The target is the phosphotransferase system (PTS) EIIB protein from Actinomycetes, or possibly one domain of it.

Target sequence: MSLAQELLAAVGGRENVASLTRCWARLRFELHDTDLVDEAAVAAQDQVAIAVHQRGQYQIALRSGLLETFDELTVLLRR

Starting binder sequence: MSKAEKKAAVAKAVEEIADDENQAKLWTVELAMAVDNEENEELFREIKEEARTTDDPAEKEILERFLEIMAQ

The predicted pose of the binder on its target:
Amino acid sequence: MSLAQELLAAVGGRENVASLTRCWARLRFELHDTDLVDEAAVAAQDQVAIAVHQRGQYQIALRSGLLETFDELTVLLRR
Amino acid sequence: MSKAEKKAAVAKAVEEIADDENQAKLWTVELAMAVDNEENEELFREIKEEARTTDDPAEKEILERFLEIMAQ
Repeated sequence: MSLAQELLAAVGGRENVASLTRCWARLRFELHDTDLVDEAAVAAQDQVAIAVHQRGQYQIALRSGLLETFDELTVLLRR
Repeated sequence: MSKAEKKAAVAKAVEEIADDENQAKLWTVELAMAVDNEENEELFREIKEEARTTDDPAEKEILERFLEIMAQ
């Protein structure tokens, strides 16, 4: 599975994601239920530098592959 | 300045300016990664644009300080 597929599963799947944005280093997930986040699964990804709950979002900073991962997540979330 | 020295200066600036612990952690990690990628022109273009457009005064100040450090 790609990093995007792993992260989507770890945050509770497509139905748990209300919206997704990004900045220059991080993904910002707005989630319907933050209790569904599998924090250990997120932290286990080598590409994940840090993940925090911040400003009503679950935010994940990536070491690399941000644009590729964001683009794939956008495709996965359209379905 | 070496990359290690740049990272230390950035971490100090984040500590001085940030008003939220989780935001400080994010900025410290993200900007340290940007130091390691200082040759990436597209990344720095995005950082400059974020500094220009952000409505968060702490973020603006931190990113402006970061860009000053990187120019040394």

All structures and binding effects described here are inferred by computation, not observed in experiments.

## Step 1: Q23E, E50H

Consider Q23E with E50H. Binder Gln23, in helix 2, hydrogen-bonds to target Arg26 and lies against Gln54, while binder Glu50, in helix 3, rests on target Trp24. Relative to the starting design, predicted affinity is lowered.

Glu23 trades target Arg26 for a salt bridge with Arg55 and a hydrogen bond to Gln54. His50 stays on target Trp24. Removing an acid near the target's arginines may outweigh the new bridge, though neither substitution is tested alone. Both are dropped.

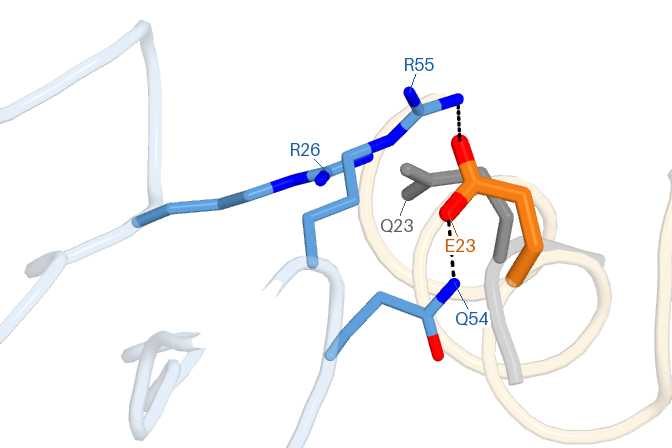
Q23E beside target Arg26, Gln54 and Arg55, with the old side chain gray, the new one orange and target residues blue. Here and below, any dashes link polar atoms that lie close in one sampled model; the discussion ignores those that don't recur across predictions.

## Step 2: E30A, L31I, M33F, L43A

Binder Glu30, Leu31 and Leu43 all touch target Trp24, and Glu30 also meets Ala25 and pairs with Arg26. Binder Met33 lies against target Ala49, Leu62 and Arg63. Substituting E30A, L31I, M33F and L43A leaves the predicted hold much looser.

The variant cannot be placed reliably on the target. The alanines plausibly strip away too much of the surface around target Trp24, but the blame cannot be divided. The starting design stays.

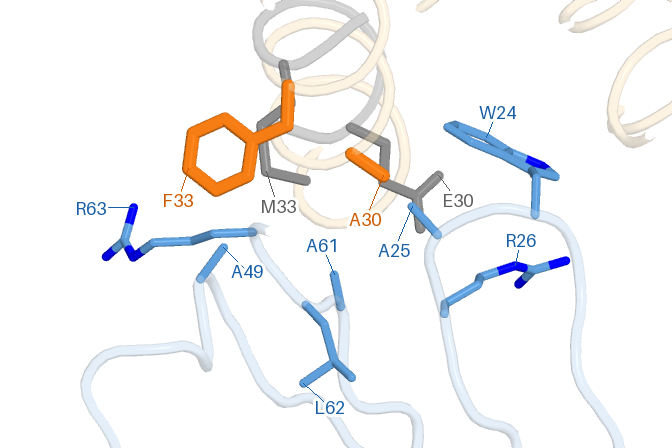
E30A and M33F with target Trp24, Ala25, Arg26, Ala49, Leu62 and Arg63.

## Step 3: A11V, V29T, E30M, M70Q

In helix 2, V29T replaces a valine on target Ile50, and E30M replaces the glutamate at target Trp24, Ala25 and Arg26. A11V and M70Q alter residues with no lasting target contact. Flagging this set: predicted to be far tighter than the starting design.

Met30 gives up the salt bridge but keeps those neighbors and reaches target Ala61, while Thr29 adds target Ala49. Val11 and Gln70 stay off the interface. A flexible, nonpolar methionine probably suits this largely hydrophobic patch better than a charge, although it is not isolated. All four substitutions are carried forward.

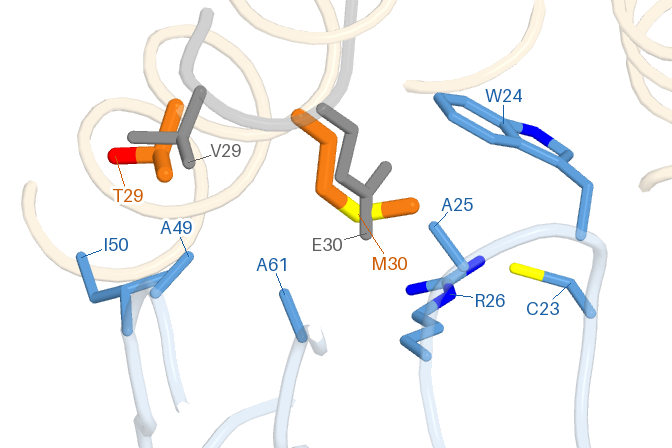
E30M and V29T with target Trp24, Ala25, Arg26, Ala49, Ile50 and Ala61.

## Step 4: M30Y, L31F

Binder Met30 spans the patch from target Trp24 to Ala61, and Leu31 leans on Trp24. As for M30Y with L31F, the binder is predicted to bind far worse than the best design so far.

Tyr30 hydrogen-bonds to the backbone of target Cys23 but misses Ala61. Phe31 leaves the interface, and binder Met33 loses target Ala49 and Arg63. Rigid rings may be too bulky to seat helix 2 as before. The pair is discarded.

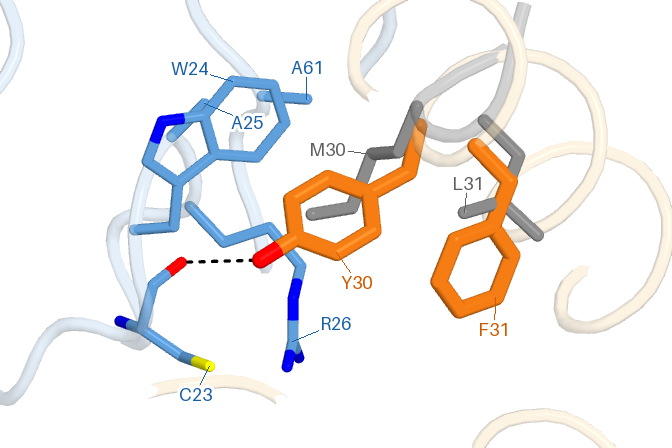
M30Y and L31F with target Cys23, Trp24, Ala25, Arg26 and Ala61.

## Step 5: D19E, K25G

D19E lengthens a loop aspartate that pairs with target Arg55, and K25G removes a helix 2 side chain that grazes target Ile50. The variant's predicted grip neither tightens nor loosens.

Glu19 loses the bridge, but binder Asp55 forms one with the same arginine, perhaps compensating. Gly25 remains marginal. Neither substitution is kept.

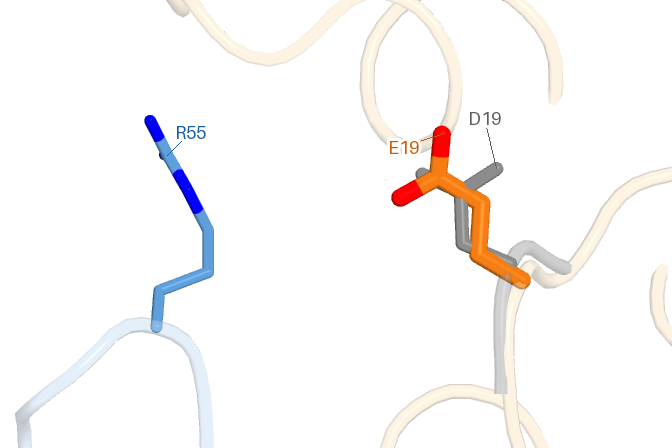
D19E beside target Arg55.

## Step 6: D19Q, D56L

Consider D19Q with D56L, which neutralize loop aspartates that each form a salt bridge with target Arg55. Relative to the best design so far, computed affinity is lowered.

Gln19 makes no lasting contact, and Leu56 lies against the arginine without balancing its charge. Target Arg55 seems to favor acidic neighbors, so losing these together is probably costly. The pair is dropped.

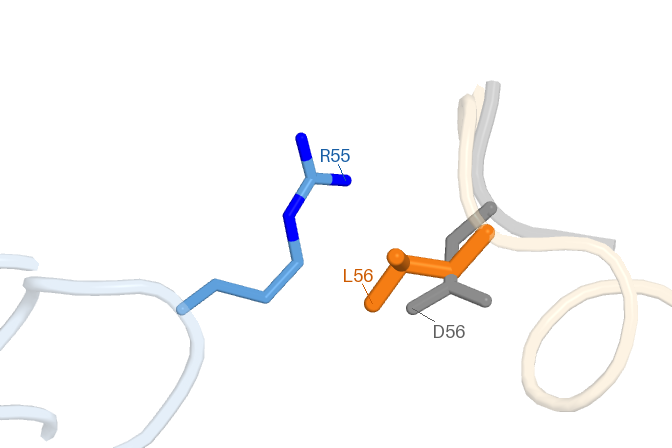
D56L beside target Arg55.

## Step 7: L43Q, E50D

In helix 3, Leu43 rests on target Trp24, and Glu50 now pairs with target Arg26. L43Q with E50D leaves the modelled hold about as it was.

Gln43 only brushes target Trp24. The shorter Asp50 loses the bridge but touches target Cys23 and hydrogen-bonds to the Trp24 backbone, which may offset the losses. The best design so far is unchanged.

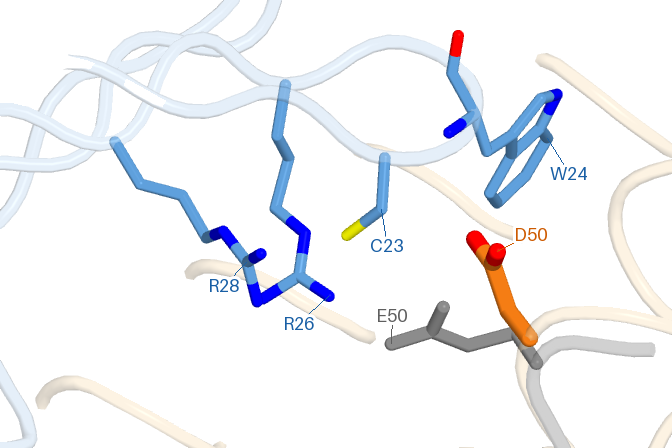
E50D with target Cys23, Trp24, Arg26 and Arg28.

## Step 8: T29W, E59M

Binder Thr29 sits on target Ala49 and Ile50, and Glu59, in helix 4, forms a salt bridge with target Arg26. Flagging T29W with E59M: predicted to be much looser than the best design so far.

Trp29 extends to target Ala61, which binder Met30 loses, and binder Met33 comes off target Ala49 and Arg63. Met59 hardly reaches the arginine. Crowding by the indole and the missing charge pair could each contribute. Neither is retained.

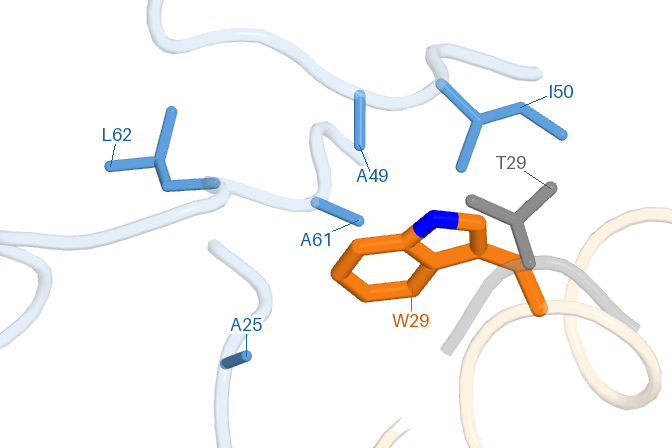
T29W with target Ala25, Ala49, Ile50, Ala61 and Leu62.

## Step 9: F44M, A58S

Neither Phe44 in helix 3 nor Ala58 in helix 4 has a lasting target contact. As for F44M with A58S, the binder ends up with better predicted binding.

The Ser58 hydroxyl accepts a hydrogen bond from target Arg55, a plausible source of the gain. Met44 stays off the interface, so contacts cannot explain any part it plays. Both join the best design so far.

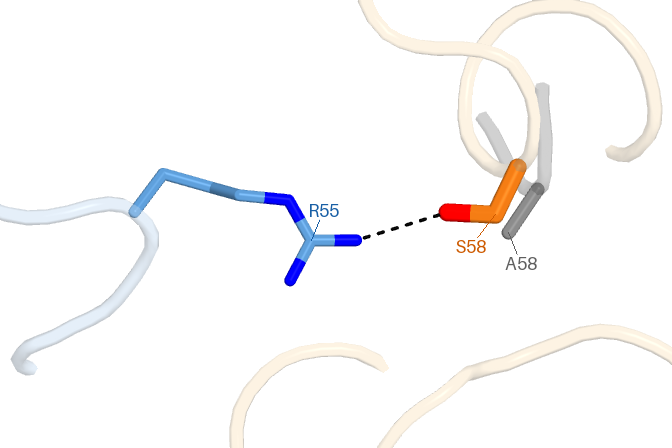
A58S beside target Arg55.

## Step 10: T29V, M30E

T29V and M30E restore the starting residues, replacing the threonine on target Ala49 and Ile50 and the methionine on target Trp24, Arg26 and Ala61. The predicted grip loosens greatly.

Val29 keeps only target Ile50. Glu30 regains its bridge to target Arg26, but binder Glu50 loses its own. This reversal suggests that positions 29 and 30 drove the gain in step 3, and that a bridge from 30 does not repay partly burying a charge. Thr29 and Met30 stay.

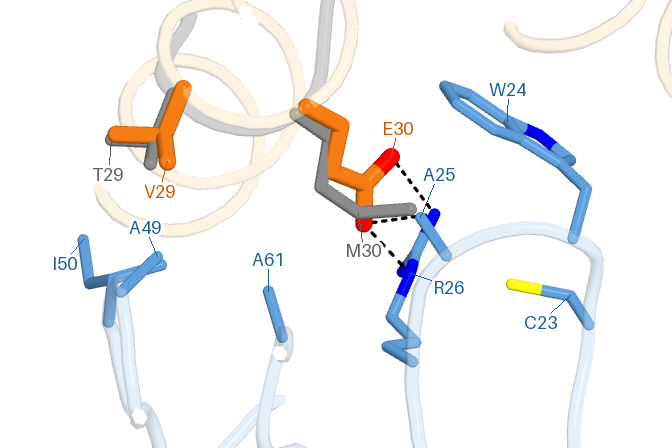
M30E and T29V with target Trp24, Ala25, Arg26, Ala49, Ile50 and Ala61.

## Step 11: D19Q, Q23D, L31V, E50D

Consider D19Q, Q23D, L31V and E50D. Binder Asp19 and Gln23 both engage target Arg55, and Gln23 also touches Gln54. Leu31 rests on target Trp24, and Glu50 pairs with target Arg26. Predicted affinity is lowered relative to the best design so far.

Asp23 bridges to target Arg55 as Gln19 withdraws. Val31 falls short of target Trp24, while Asp50 touches it but loses Arg26. Since E50D was tolerated in step 7, the other substitutions may matter more. None is kept.

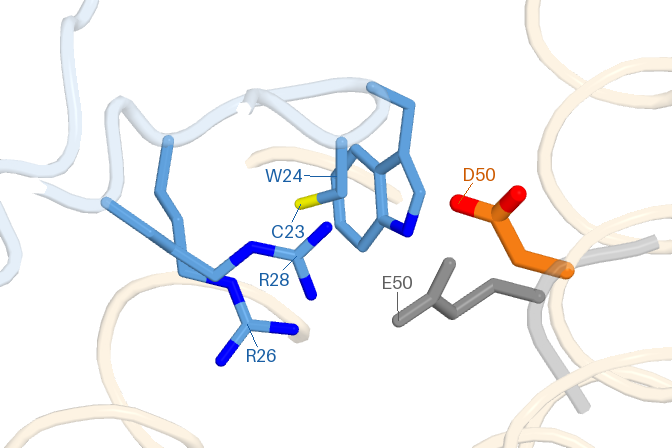
E50D with target Cys23, Trp24, Arg26 and Arg28.

## Step 12: N22T, M33Y

At one end of helix 2, Asn22 touches target Val52 and hydrogen-bonds to the His53 backbone. Toward the other, Met33 lies on target Ala49, Leu62 and Arg63. N22T with M33Y leaves the computed hold far looser.

Thr22 keeps target Val52 but loses the hydrogen bond, and Tyr33 merely skims target Arg63. The helix probably loses anchorage at both ends. The pair is discarded.

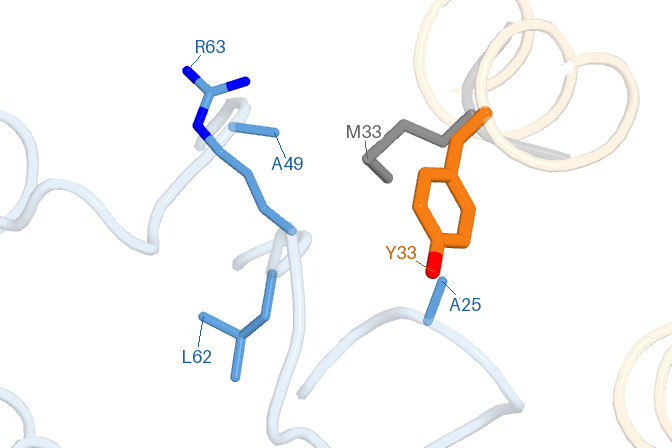
M33Y with target Ala25, Ala49, Leu62 and Arg63.

## Step 13: D20N, L26E

Loop residue Asp20 only grazes target Arg55, whereas Leu26, in helix 2, lies against target Arg26 and Val52. Flagging D20N with L26E: expected to be far looser than the best design so far.

No dependable binding arrangement emerges. A carboxylate forced against target Val52 is the likelier cause, as it would shed water for a nonpolar neighbor, but D20N is not excluded. Both are dropped.

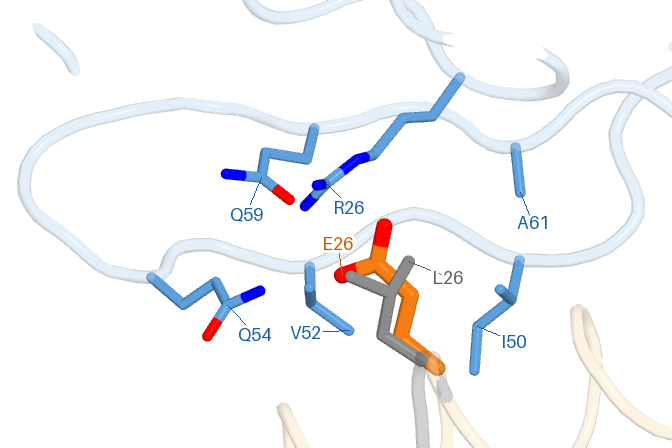
L26E, laid onto the earlier design's pose, with target Arg26, Ile50, Val52, Gln54, Gln59 and Ala61.

## Step 14: D19E, W27L

Binder Asp19 pairs with target Arg55, and Trp27, in helix 2, lies on target Arg26. As for D19E with W27L, the binder is predicted to bind better than before.

Both new side chains make only glancing contact, Glu19 with target Gln54 and Leu27 with target Arg26. However, binder Asp20 and Asn22 regain target Gln54, and Leu26 regains target Gln59, while Thr29 loses target Ala49 and Met33 loses Leu62. D19E brought no gain alongside K25G, so the smaller residue at 27 may be what lets the helix resettle. Both substitutions are carried forward.

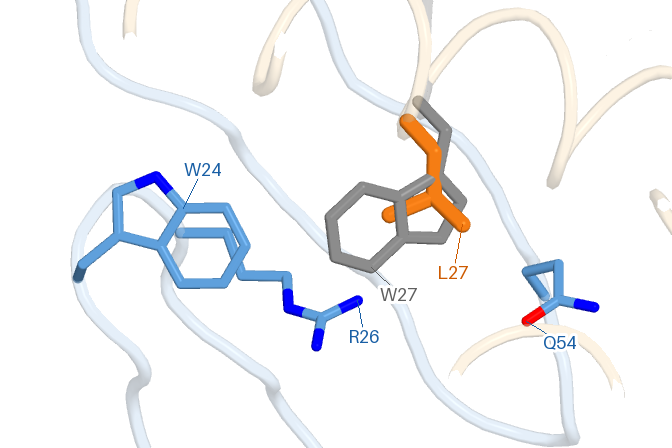
W27L with target Trp24, Arg26 and Gln54.

## Step 15: E46A, P57E

E46A trims a helix 3 glutamate resting on target Trp24, and P57E replaces a helix 4 proline that skims target Arg55. The modelled grip neither tightens nor loosens.

Ala46 scarcely touches the tryptophan, and Glu57 finds no steady partner. Both positions appear peripheral, and neither substitution is adopted.

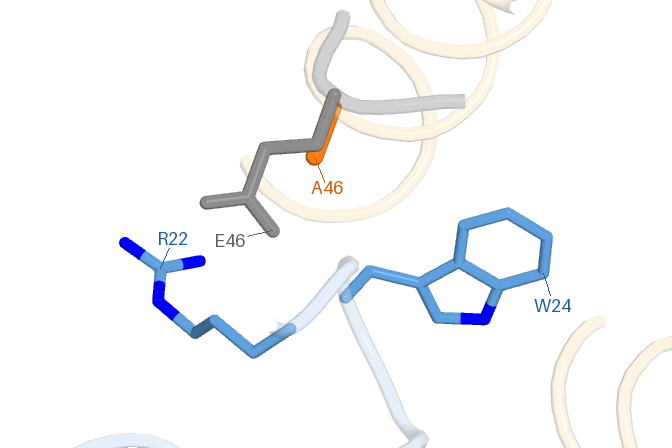
E46A with target Arg22 and Trp24.

## Step 16: M30E, D56Y

Consider M30E with D56Y. Binder Met30 covers target Trp24, Ala25 and Arg26, and Asp56 lies against target Arg55 in a salt bridge. Relative to the best design so far, predicted affinity is sharply lowered.

Glu30 bridges to target Arg26 and even reaches Ala61, while Tyr56 touches target Arg55 without a charge pair. Binder Asp20, Asn22 and Gln23 lose their earlier contacts with target Gln54, though Gln23 gains a backbone hydrogen bond there. As in step 10, the cost of desolvating Glu30 may exceed the value of its contacts. The pair is dropped.

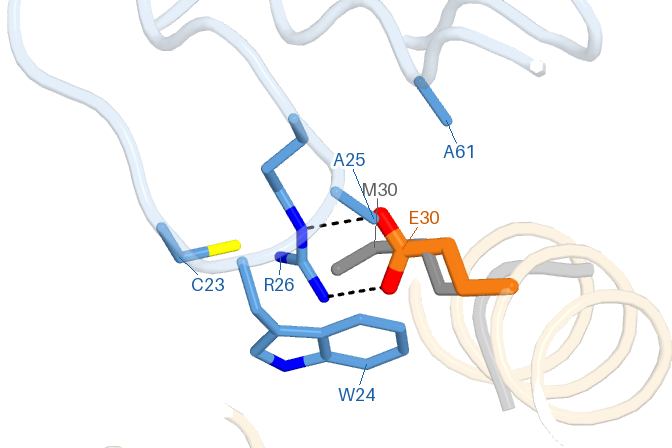
M30E with target Cys23, Trp24, Ala25, Arg26 and Ala61.

## Step 17: L26G, L27I, L43H, E46D

Binder Leu26 sits on target Val52 and Gln59, Leu27 grazes target Arg26, and Leu43 and Glu46 flank target Trp24. Substituting L26G, L27I, L43H and E46D leaves the predicted hold much looser.

Gly26 retains only faint contact with the target's strand surface, and binder Asn22 comes off target Val52 and Gln54. Ile27 is off the interface, His43 brushes target Trp24, and Asp46 stays on it. Because 43 and 46 tolerated earlier changes, glycine is the main suspect, removing nonpolar bulk and perhaps weakening the helix. None is kept.

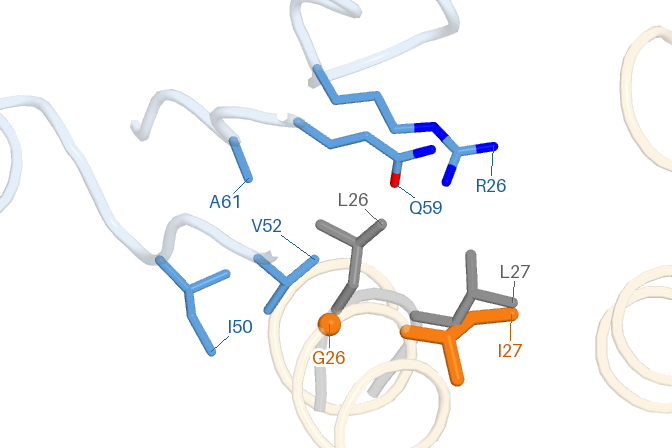
L26G and L27I with target Arg26, Ile50, Val52, Gln59 and Ala61.

## Step 18: D20E, L27E, D55H, D56N

Binder Asp20 hydrogen-bonds to target Gln54, Leu27 grazes target Arg26, and loop residues Asp55 and Asp56 pair with target Arg55. Flagging D20E, L27E, D55H and D56N: predicted to be far looser than the best design so far.

The binder shifts on the target. Glu27 gains a bridge to target Arg26, but Glu20 and His55 lose contact, and Asn56 touches target Arg55 without pairing. Stripping the acids from that loop probably removes an anchor. The set is discarded.

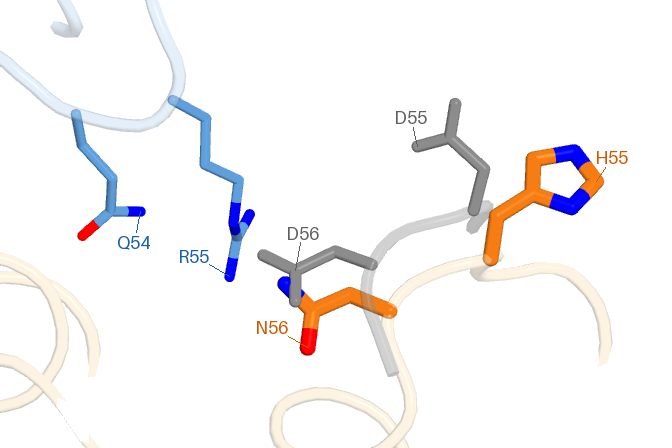
D56N and D55H beside target Gln54 and Arg55.

## Step 19: L26T, E59W

Binder Leu26 rests on target Val52 and Gln59, and binder Glu59 pairs with target Arg26. As for L26T with E59W, the binder ends up with far worse predicted binding.

The shorter Thr26 only skims target Arg26, Ile50 and Val52. Trp59 lies on target Arg26 without balancing its charge, and binder Glu50 loses target Cys23 and Arg28. Thinner packing and lost charge pairs probably both count. Neither substitution is kept.

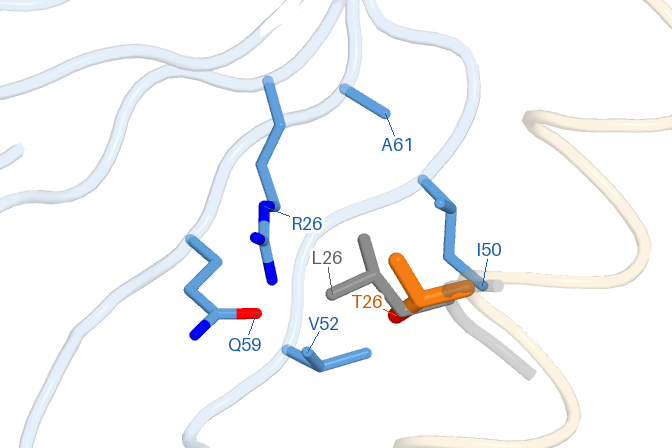
L26T with target Arg26, Ile50, Val52, Gln59 and Ala61.

## The resulting design

The best design overall comes from step 14 and carries A11V, D19E, W27L, V29T, E30M, F44M, A58S and M70Q. It is predicted to bind far better than the start, with a confidently modelled interface.

Final binder sequence: MSKAEKKAAVVKAVEEIAEDENQAKLLTTMLAMAVDNEENEELMREIKEEARTTDDPSEKEILERFLEIQAQ

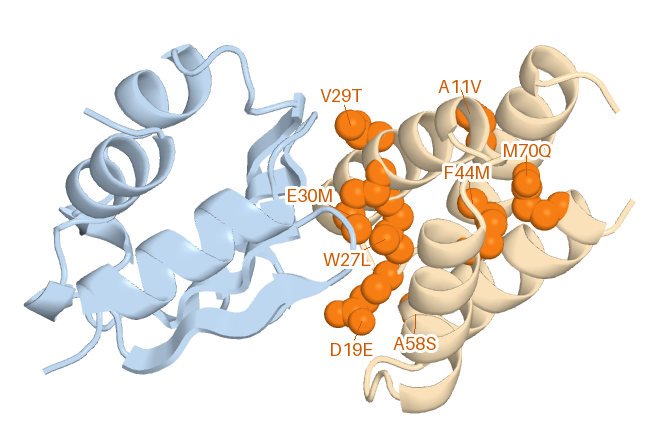
The final complex, with the target pale blue, the binder pale orange and side chains that differ from the start as orange spheres.

## What this target wants

The predictions favor a helix 2 bearing medium-sized, nonpolar side chains: Leu26 on target Val52 and Gln59, Met30 and Leu31 at target Trp24, and Met33 at target Ala49 and Arg63. The compact Thr29 fits against target Ile50, leucine seems preferable to tryptophan at 27, and Asn22 hydrogen-bonds to the target's His53 backbone.

Around this core, they favor acids facing the target's arginines: binder Asp55 and Asp56 at Arg55, Glu59 at Arg26, and Glu50 at Arg26 and Arg28. Binder Asp20 and Gln23 offer polar partners for target Gln54, and serine at 58 may help. Binder positions 43 and 46, at the edge of target Trp24, appear more forgiving.

The modelling argues against aromatic rings at 29, 30, 31 or 33, small or charged residues at 26 or 30, and loss of the acid at 56 or 59. Every substitution was tried alongside others, so these preferences remain inferences.